# Side-chain replacements in a minibinder against a TetR family regulator

The target is a TetR family transcriptional regulator from Actinomycetota.

Target sequence: MAATRDQIMKAAIQHLNESPAASMAQLAEAVGISRATLHRHFSSRDDLMLALAHRAHDQWEDLQTSSGMVAATASQDRAALERALKALLEGLIEVADEYGFGLTDDRLATHPELKRRADELEEREVVFYAAAQRAGLLRADLPARWISNTVFGLLVAVRESLRNGDVARRDVARLLLDTFLHGAAPEKERA

Starting binder: SPIDEANAAGKARVRAAQDKFYDARWAADEDPDFGPELLQEVLNLGFDLIATLEANRPAYRGEPEEFDFGLEDAYVAMRYLTAEYRERQ

Computed backbone of the complex, before any changes:
Amino acid sequence: MAATRDQIMKAAIQHLNESPAASMAQLAEAVGISRATLHRHFSSRDDLMLALAHRAHDQWEDLQTSSGMVAATASQDRAALERALKALLEGLIEVADEYGFGLTDDRLATHPELKRRADELEEREVVFYAAAQRAGLLRADLPARWISNTVFGLLVAVRESLRNGDVARRDVARLLLDTFLHGAAPEKERA
Amino acid sequence: SPIDEANAAGKARVRAAQDKFYDARWAADEDPDFGPELLQEVLNLGFDLIATLEANRPAYRGEPEEFDFGLEDAYVAMRYLTAEYRERQ
Repeated sequence: MAATRDQIMKAAIQHLNESPAASMAQLAEAVGISRATLHRHFSSRDDLMLALAHRAHDQWEDLQTSSGMVAATASQDRAALERALKALLEGLIEVADEYGFGLTDDRLATHPELKRRADELEEREVVFYAAAQRAGLLRADLPARWISNTVFGLLVAVRESLRNGDVARRDVARLLLDTFLHGAAPEKERA
Repeated sequence: SPIDEANAAGKARVRAAQDKFYDARWAADEDPDFGPELLQEVLNLGFDLIATLEANRPAYRGEPEEFDFGLEDAYVAMRYLTAEYRERQ
């Protein structure tokens, strides 16, 4: 009746988001498994943290497909790009929220394998934003990579706002989208 | 029952030894002074756990896989600790 590796990871990240300094012993207790069982799946805290980060990057990669971003980039169809932009940004909120404290963790961000994965996934999004700029959905006078960096900054702002109780969860997608689009509106639409 | 109580007492002794060993094993990961003395101290706890498991084998007669995993996990953890020490040298 051993918990699966995925069940352990889901429970562990939920606890870490509330108690980032939790030890492996505290995590075993919070998950409801023995220390021996936890060690069987993750030999060290670093091993667990790396596994959680890879899980988050898997979710990010899956979102790029399921949002329609990949297909819309290939087609260059304006309507597909618009739908994908909304779905991608909404999905990124959820992926970033679950990953939680890891979103801004410097050790994980500079880990070579994770950095390589993140750079690849980010580049796909930069190409997508460039396509959206060509389609007139985003202003053309900003570098596409700056737009990508701005989305990341807004995801961090969403996480902080939710943690502090500054905004309601039901409002987060609207707030992010409104803030993003007003800063990325085509130049010709400004008064 | 007296047999159920004896088995529970044996598993409790193993659990206590496991808690001591695994807590020390993970604390060593975070110890900036991790050296040969700390390595030996944690390995001694691992050997104590193995001895405690063997001394309490009858408590696991109905659960032979749990006992076997307990032994295997302890040896694996000791090997991992030793490899980690070597990586830090």

All structures and binding outcomes here were computed, and none was measured.

## 1. Asp29→Gln

Binder Asp29, in helix 1, only grazed target Ser43 and Ser44. With Asp29→Gln, predicted affinity was higher than for the starting binder, and the replacement was carried forward.

Gln29 hydrogen-bonded to the backbone of target Ser43 and rested against Ser44, so the longer, neutral side chain probably reached this loop better. Elsewhere, binder Phe69 and Asp73 gained contact with target Thr37 and His39, respectively, while binder Tyr80 lost its packing against target Ser43.

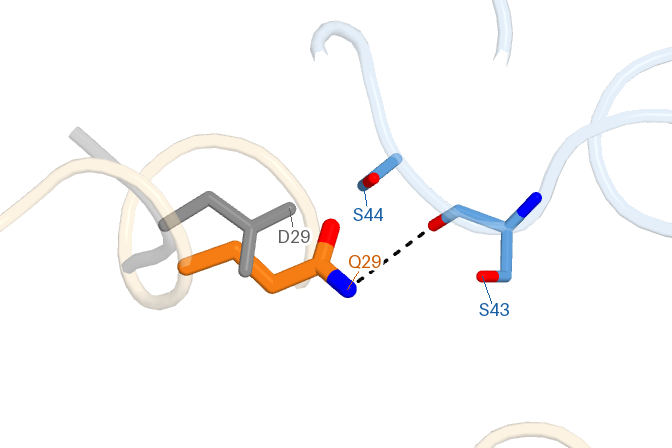
Asp29→Gln beside target Ser43 and Ser44, with the old side chain gray, the new one orange and target residues blue. Throughout, dashed lines are the polar contacts of just the one model drawn; a bond that most other predictions lack is treated as absent in the text.

## 2. Trp26→Tyr

Binder Trp26, in helix 1, lay against target Met24, Ala25, Arg35, Leu38 and His39 and hydrogen-bonded to the Ser43 backbone. Trp26→Tyr was predicted to be a large setback from the best design so far, so tryptophan stayed.

The variant could not be placed reliably on the target. Although aromatic, tyrosine probably could not reproduce both the indole's broad surface and the position of its hydrogen-bond donor.

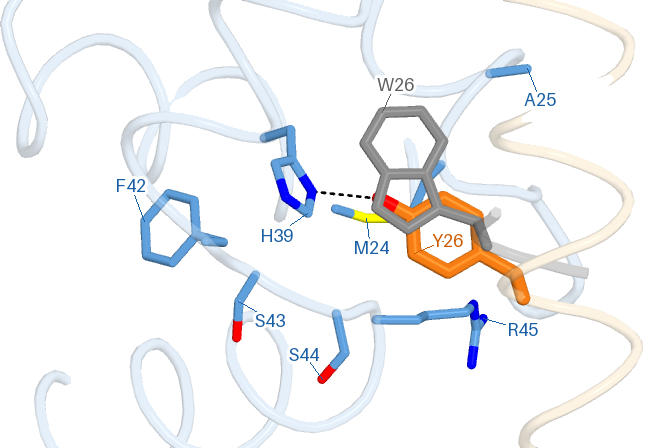
Trp26→Tyr with nearby target residues, including Met24, His39 and Ser43.

## 3. Arg25→Val

Binder Arg25, in helix 1, leaned on target His39 and hydrogen-bonded to it and to the Ser43 backbone. Arg25→Val strengthened modelled binding and joined Gln29 in the best design so far.

Val25 made no consistent target contact, and binder Asp73 lost its contact with target His39, so the contacts did not explain the gain. Arginine's hydrogen bonds may not have repaid the cost of immobilizing and desolvating a long, charged side chain.

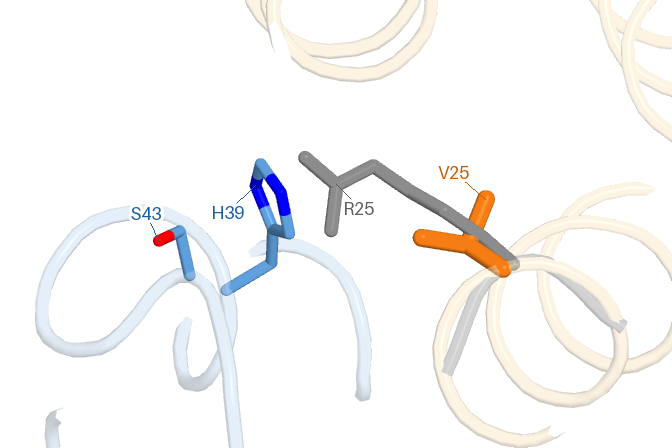
Arg25→Val beside target His39 and Ser43.

## 4. Tyr80→Gln

In the model of the best design so far, binder Tyr80, in helix 3, rested against target Ser43. The Tyr80→Gln variant looked like a better binder in the predictions, and it became the new reference.

Gln80 only brushed target His39 and Ser43. Binder Asp73 gained a salt bridge with target Arg40, while binder Phe69 lost contact with target Ala36, Thr37 and Arg40. Removing the bulky ring may have let helix 3 settle differently.

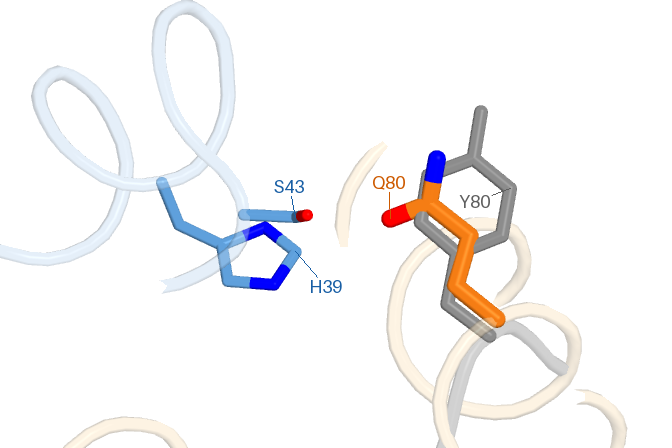
Tyr80→Gln beside target His39 and Ser43.

## 5. Ala77→Thr

Binder Ala77, in helix 3, made glancing contact with target His39. Relative to the best design so far, Ala77→Thr was predicted to be strongly detrimental to binding, and it was dropped.

Thr77 pressed against target His39, and binder Phe69 regained contact with target Arg40. Added contact need not be favorable: the larger, β-branched threonine may have crowded the histidine or strained its own helix.

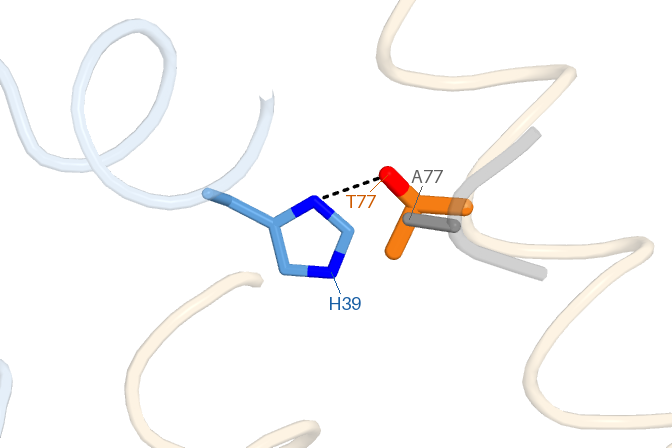
Ala77→Thr beside target His39.

## 6. Asp23→Trp

Binder Asp23, in helix 1, sat against target Arg35 and formed a salt bridge with it. For Asp23→Trp, the predicted call was greatly reduced binding, so aspartate stayed.

No dependable bound arrangement emerged. The likely problem was removing a negative charge beside the arginine, possibly compounded by the indole's bulk.

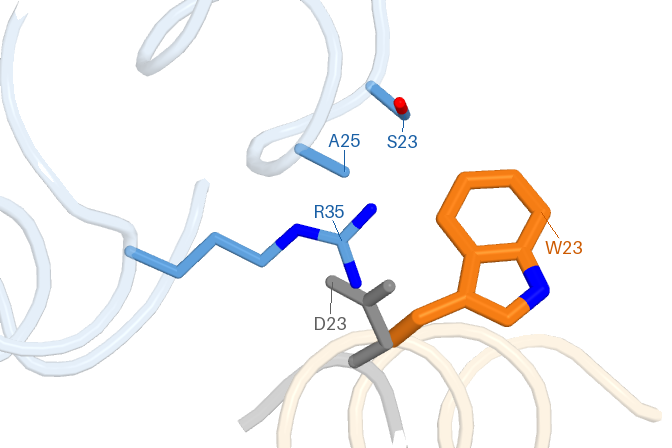
Asp23→Trp with target Ser23, Ala25 and Arg35.

## 7. Glu84→Leu

Binder Glu84, in helix 3, had no lasting contact with the target. With Glu84→Leu, computed affinity was similar to that of the best design so far, and the replacement was not kept.

Leu84 did not engage the target either, which probably explained why exchanging a charge for a hydrophobic group mattered little.

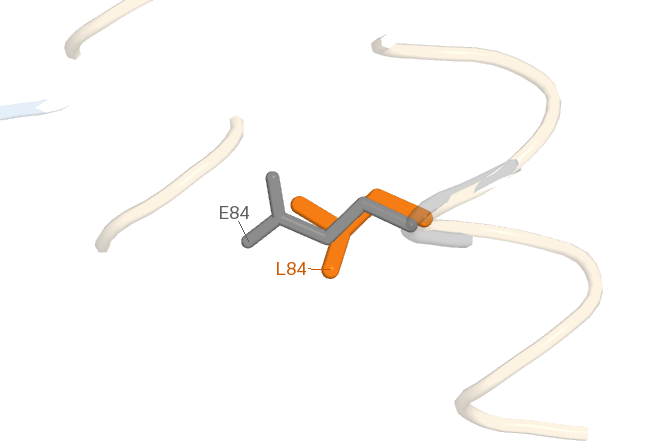
Glu84→Leu, with no target residue close enough to draw.

## 8. Glu72→Ser

Binder Glu72, also in helix 3, lacked a regular partner on the target. Glu72→Ser was predicted to be a wash, and glutamate remained.

Ser72 likewise formed no stable contact. Adjacent helical residues point about 100 degrees apart, so this side chain could plausibly miss the target even though binder Asp73 reached it.

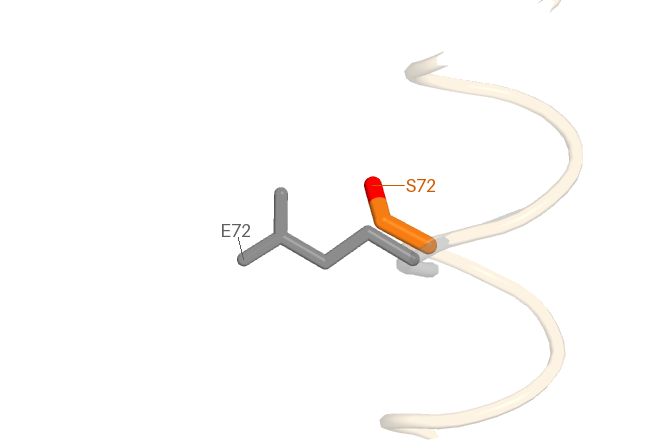
Glu72→Ser, with no target residue within drawing range.

## 9. Asp19→Glu

Binder Asp19, in helix 1, touched target Arg35 and formed a salt bridge with it. Asp19→Glu left modelled binding about unchanged and was not adopted.

Glu19 preserved both the packing and the salt bridge. The flexible side chains apparently accommodated an extra methylene while keeping their charges paired.

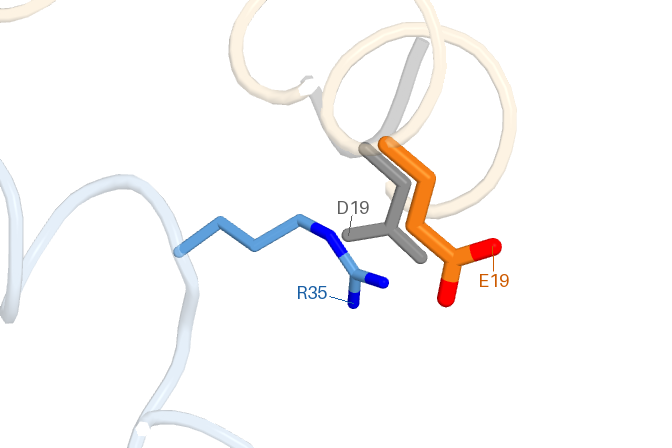
Asp19→Glu beside target Arg35.

## 10. Asp73→Asn

Binder Asp73, in helix 3, formed a salt bridge with target Arg40. In the predictions, the Asp73→Asn variant looked neither better nor worse than the best design so far, and it was set aside.

Neutral Asn73 only skimmed target Ala36 and Arg40, while binder Phe69 settled against target Ala36, Thr37 and Arg40. That packing may have offset the lost salt bridge, or the bridge may have contributed little.

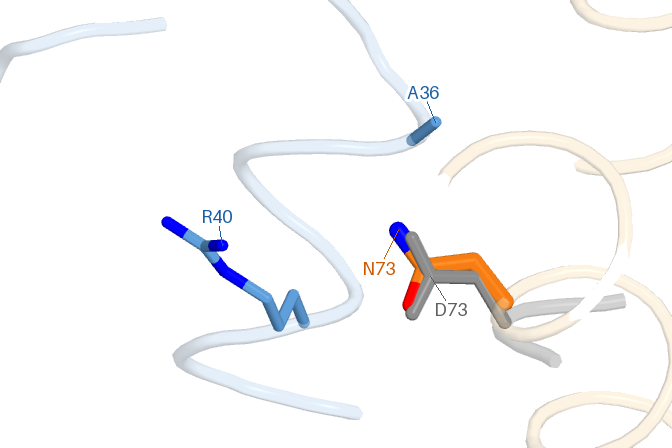
Asp73→Asn beside target Ala36 and Arg40.

## 11. Val42→Thr

Binder Val42, in helix 2, made no persistent target contact. Val42→Thr was predicted to be neutral for binding relative to the best design so far, so valine stayed.

Thr42 also remained out of contact. A side chain of similar shape, outside the interface, presumably disturbed little.

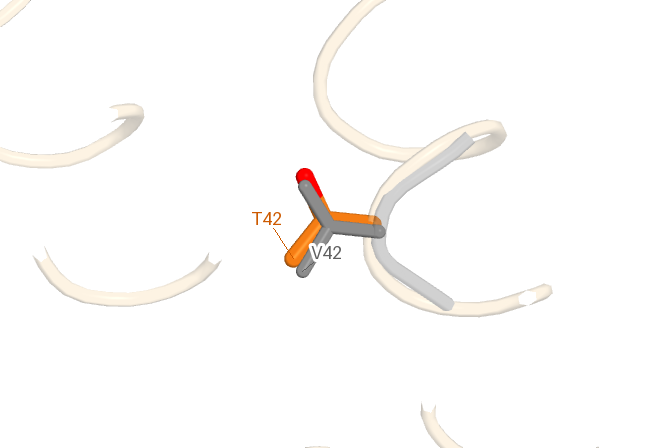
Val42→Thr, with no target residue near enough to show.

## 12. Glu30→Lys

Binder Glu30, in helix 1, only lightly touched target Arg45. The computed verdict on Glu30→Lys was a large reduction in binding, and the replacement was discarded.

The prediction gave no trustworthy complex. Reversing the charge near the arginine could have turned attraction into repulsion, since charges interact even without close packing.

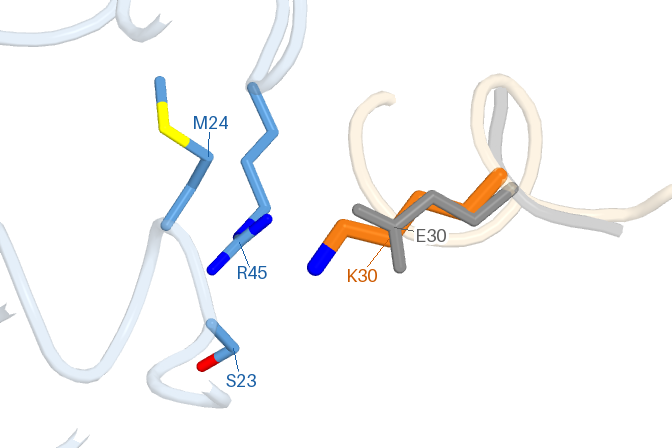
Glu30→Lys laid onto the earlier design's pose, with target Ser23, Met24 and Arg45.

## 13. Asp23→Phe

Asp23→Phe put a benzene ring where binder Asp23 had formed its salt bridge with target Arg35. Predicted affinity was far lower than for the best design so far, and aspartate was retained.

The binder's placement was too uncertain to assign contacts. Phenylalanine is smaller than tryptophan yet also fared badly, which was consistent with a need for the charge, although either ring might have been too bulky.

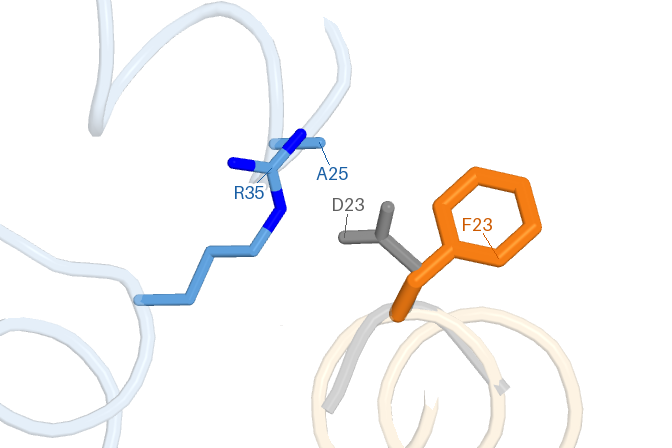
Asp23→Phe laid onto the earlier design's pose, with target Ala25 and Arg35.

## 14. Glu30→Trp

Glu30→Trp placed a large, neutral side chain where binder Glu30 had grazed target Arg45. It was predicted to be a major setback and was not carried forward.

No reliable binding mode was found. Tryptophan carries no positive charge, so repulsion could not explain both replacements here. Losing the acid was the simpler shared explanation, though the faint original contact did not establish it.

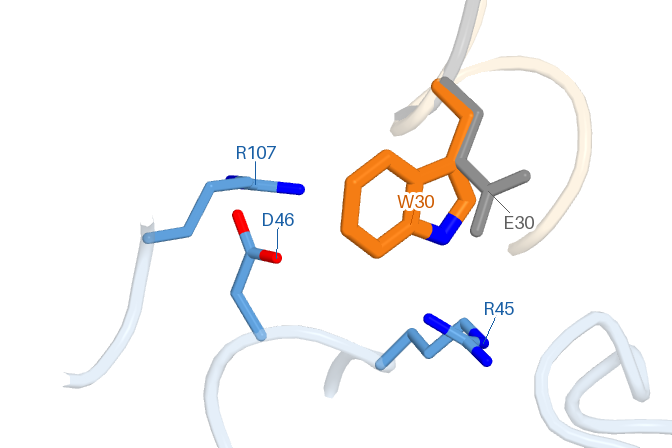
Glu30→Trp laid onto the earlier design's pose, with target Arg45, Asp46 and Arg107.

## 15. Trp26→Met

Binder Trp26 spanned target Met24, Ala25, Arg35, Leu38 and His39 while hydrogen-bonding to the Ser43 backbone. Trp26→Met sharply weakened predicted binding and was dropped.

The modelled complex was too uncertain to interpret. Methionine is hydrophobic, but it has neither a flat ring nor a side-chain hydrogen-bond donor, so hydrophobicity alone seemed insufficient.

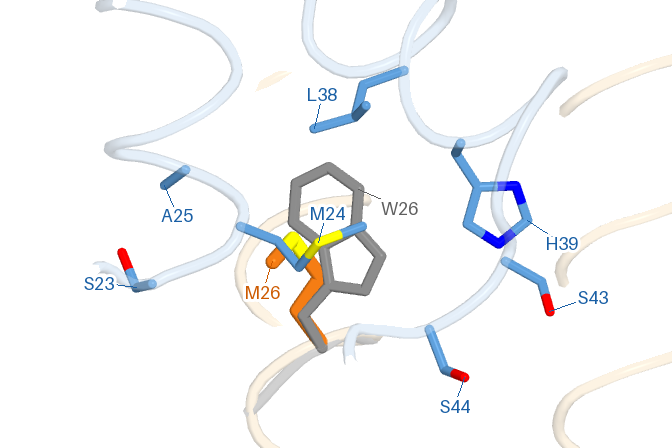
Trp26→Met laid onto the earlier design's pose, with target residues including Met24, Leu38 and His39.

## 16. Trp26→Gln

Trp26→Gln substituted an amide for the binder indole that covered this same target patch and bonded to the Ser43 backbone. In the predictions, it looked like a far worse binder than the best design so far, so tryptophan stayed.

No convincing docked structure resulted. Glutamine can donate a hydrogen bond, but it probably lacked the nonpolar surface to cover target Met24 and Leu38.

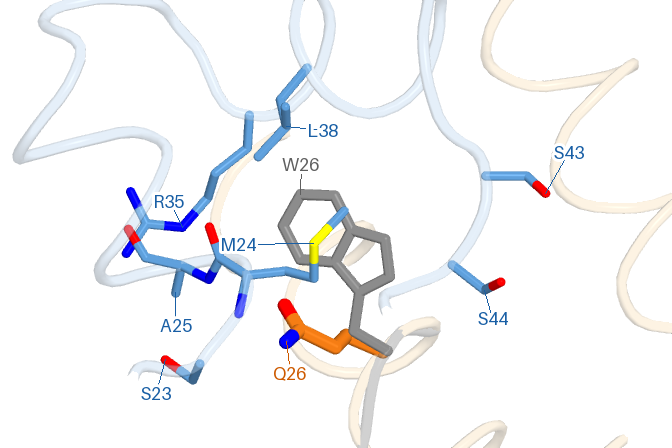
Trp26→Gln laid onto the earlier design's pose, with target residues including Met24, Arg35, Leu38 and Ser43.

## 17. Trp26→Thr

Trp26→Thr put a short, branched side chain where the binder's indole had met target Met24, Leu38, His39 and their neighbors. It was predicted to be highly detrimental relative to the best design so far and was not kept.

Its position on the target was unresolved. Threonine was probably too short to fill the indole's space or reach the target Ser43 backbone.

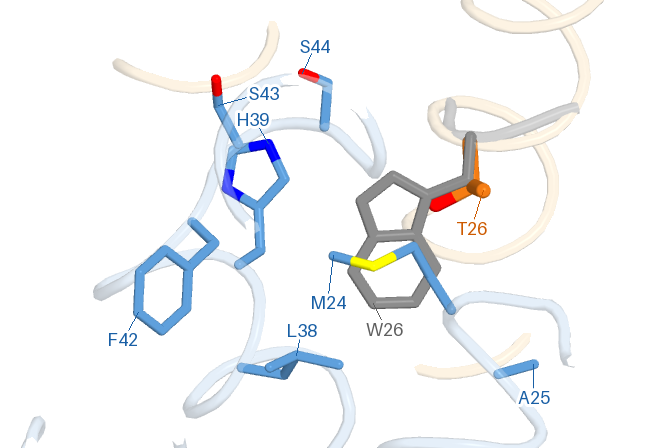
Trp26→Thr laid onto the earlier design's pose, with target residues including Met24, Leu38, His39 and Ser43.

## 18. Asp73→Glu

Asp73→Glu lengthened the binder acid that formed a salt bridge with target Arg40. The predicted call was essentially no effect on binding, and aspartate remained.

In place of the salt bridge, Glu73 lay against target Ala36 and Arg40 and hydrogen-bonded to His39 and the Arg40 backbone. Binder Phe69 gained contact with target Ala36, Thr37 and Arg40. As with asparagine, this region seemed to allow different arrangements of similar value.

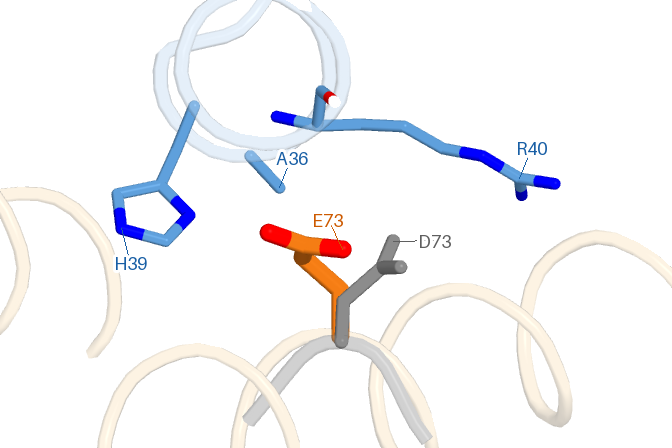
Asp73→Glu with target Ala36, His39 and Arg40.

## The best design and what this target wants

The best design overall was design 4, which combined Asp29→Gln, Arg25→Val and Tyr80→Gln. Its predicted binding was far better than the starting binder's, and its interface was modelled with confidence.

Final binder: SPIDEANAAGKARVRAAQDKFYDAVWAAQEDPDFGPELLQEVLNLGFDLIATLEANRPAYRGEPEEFDFGLEDAYVAMRQLTAEYRERQ

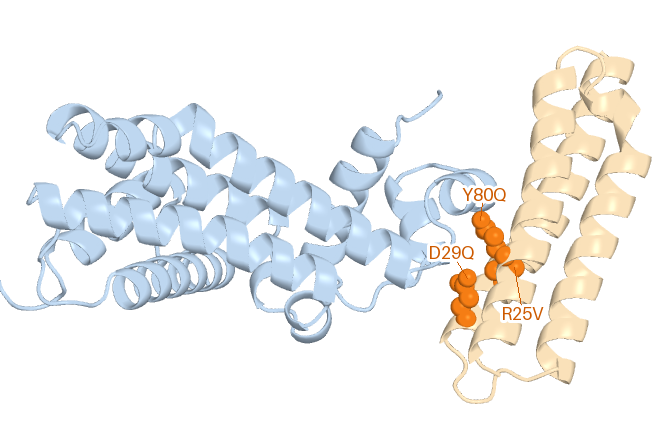
The whole final complex, with the target pale blue, the binder pale orange and side chains that differ from the start as orange spheres.

The predictions favored an interface carried mainly by binder helix 1. At its center, Trp26 covered target Met24, Ala25, Arg35, Leu38 and His39 and hydrogen-bonded to the Ser43 backbone. Tyrosine, methionine, glutamine and threonine were all poor substitutes. Binder Gln29 reached the target's Ser43–Ser44 loop, while binder Tyr22, which was never varied, lay against target Arg35, Ala36 and His39.

They also favored keeping acids near target Arg35 and Arg45: aspartate at binder position 23, either acid at 19, and glutamate at 30 despite its light contact. Aromatic rings at 23, and lysine or tryptophan at 30, were changes to avoid.

Near target His39 and Ser43, the predictions preferred valine to arginine at binder position 25, alanine to threonine at 77, and glutamine to tyrosine at 80, although each preferred residue made less contact. Binder position 73 accepted aspartate, asparagine or glutamate, and the replacements at 42, 72 and 84, outside the interface, made little predicted difference.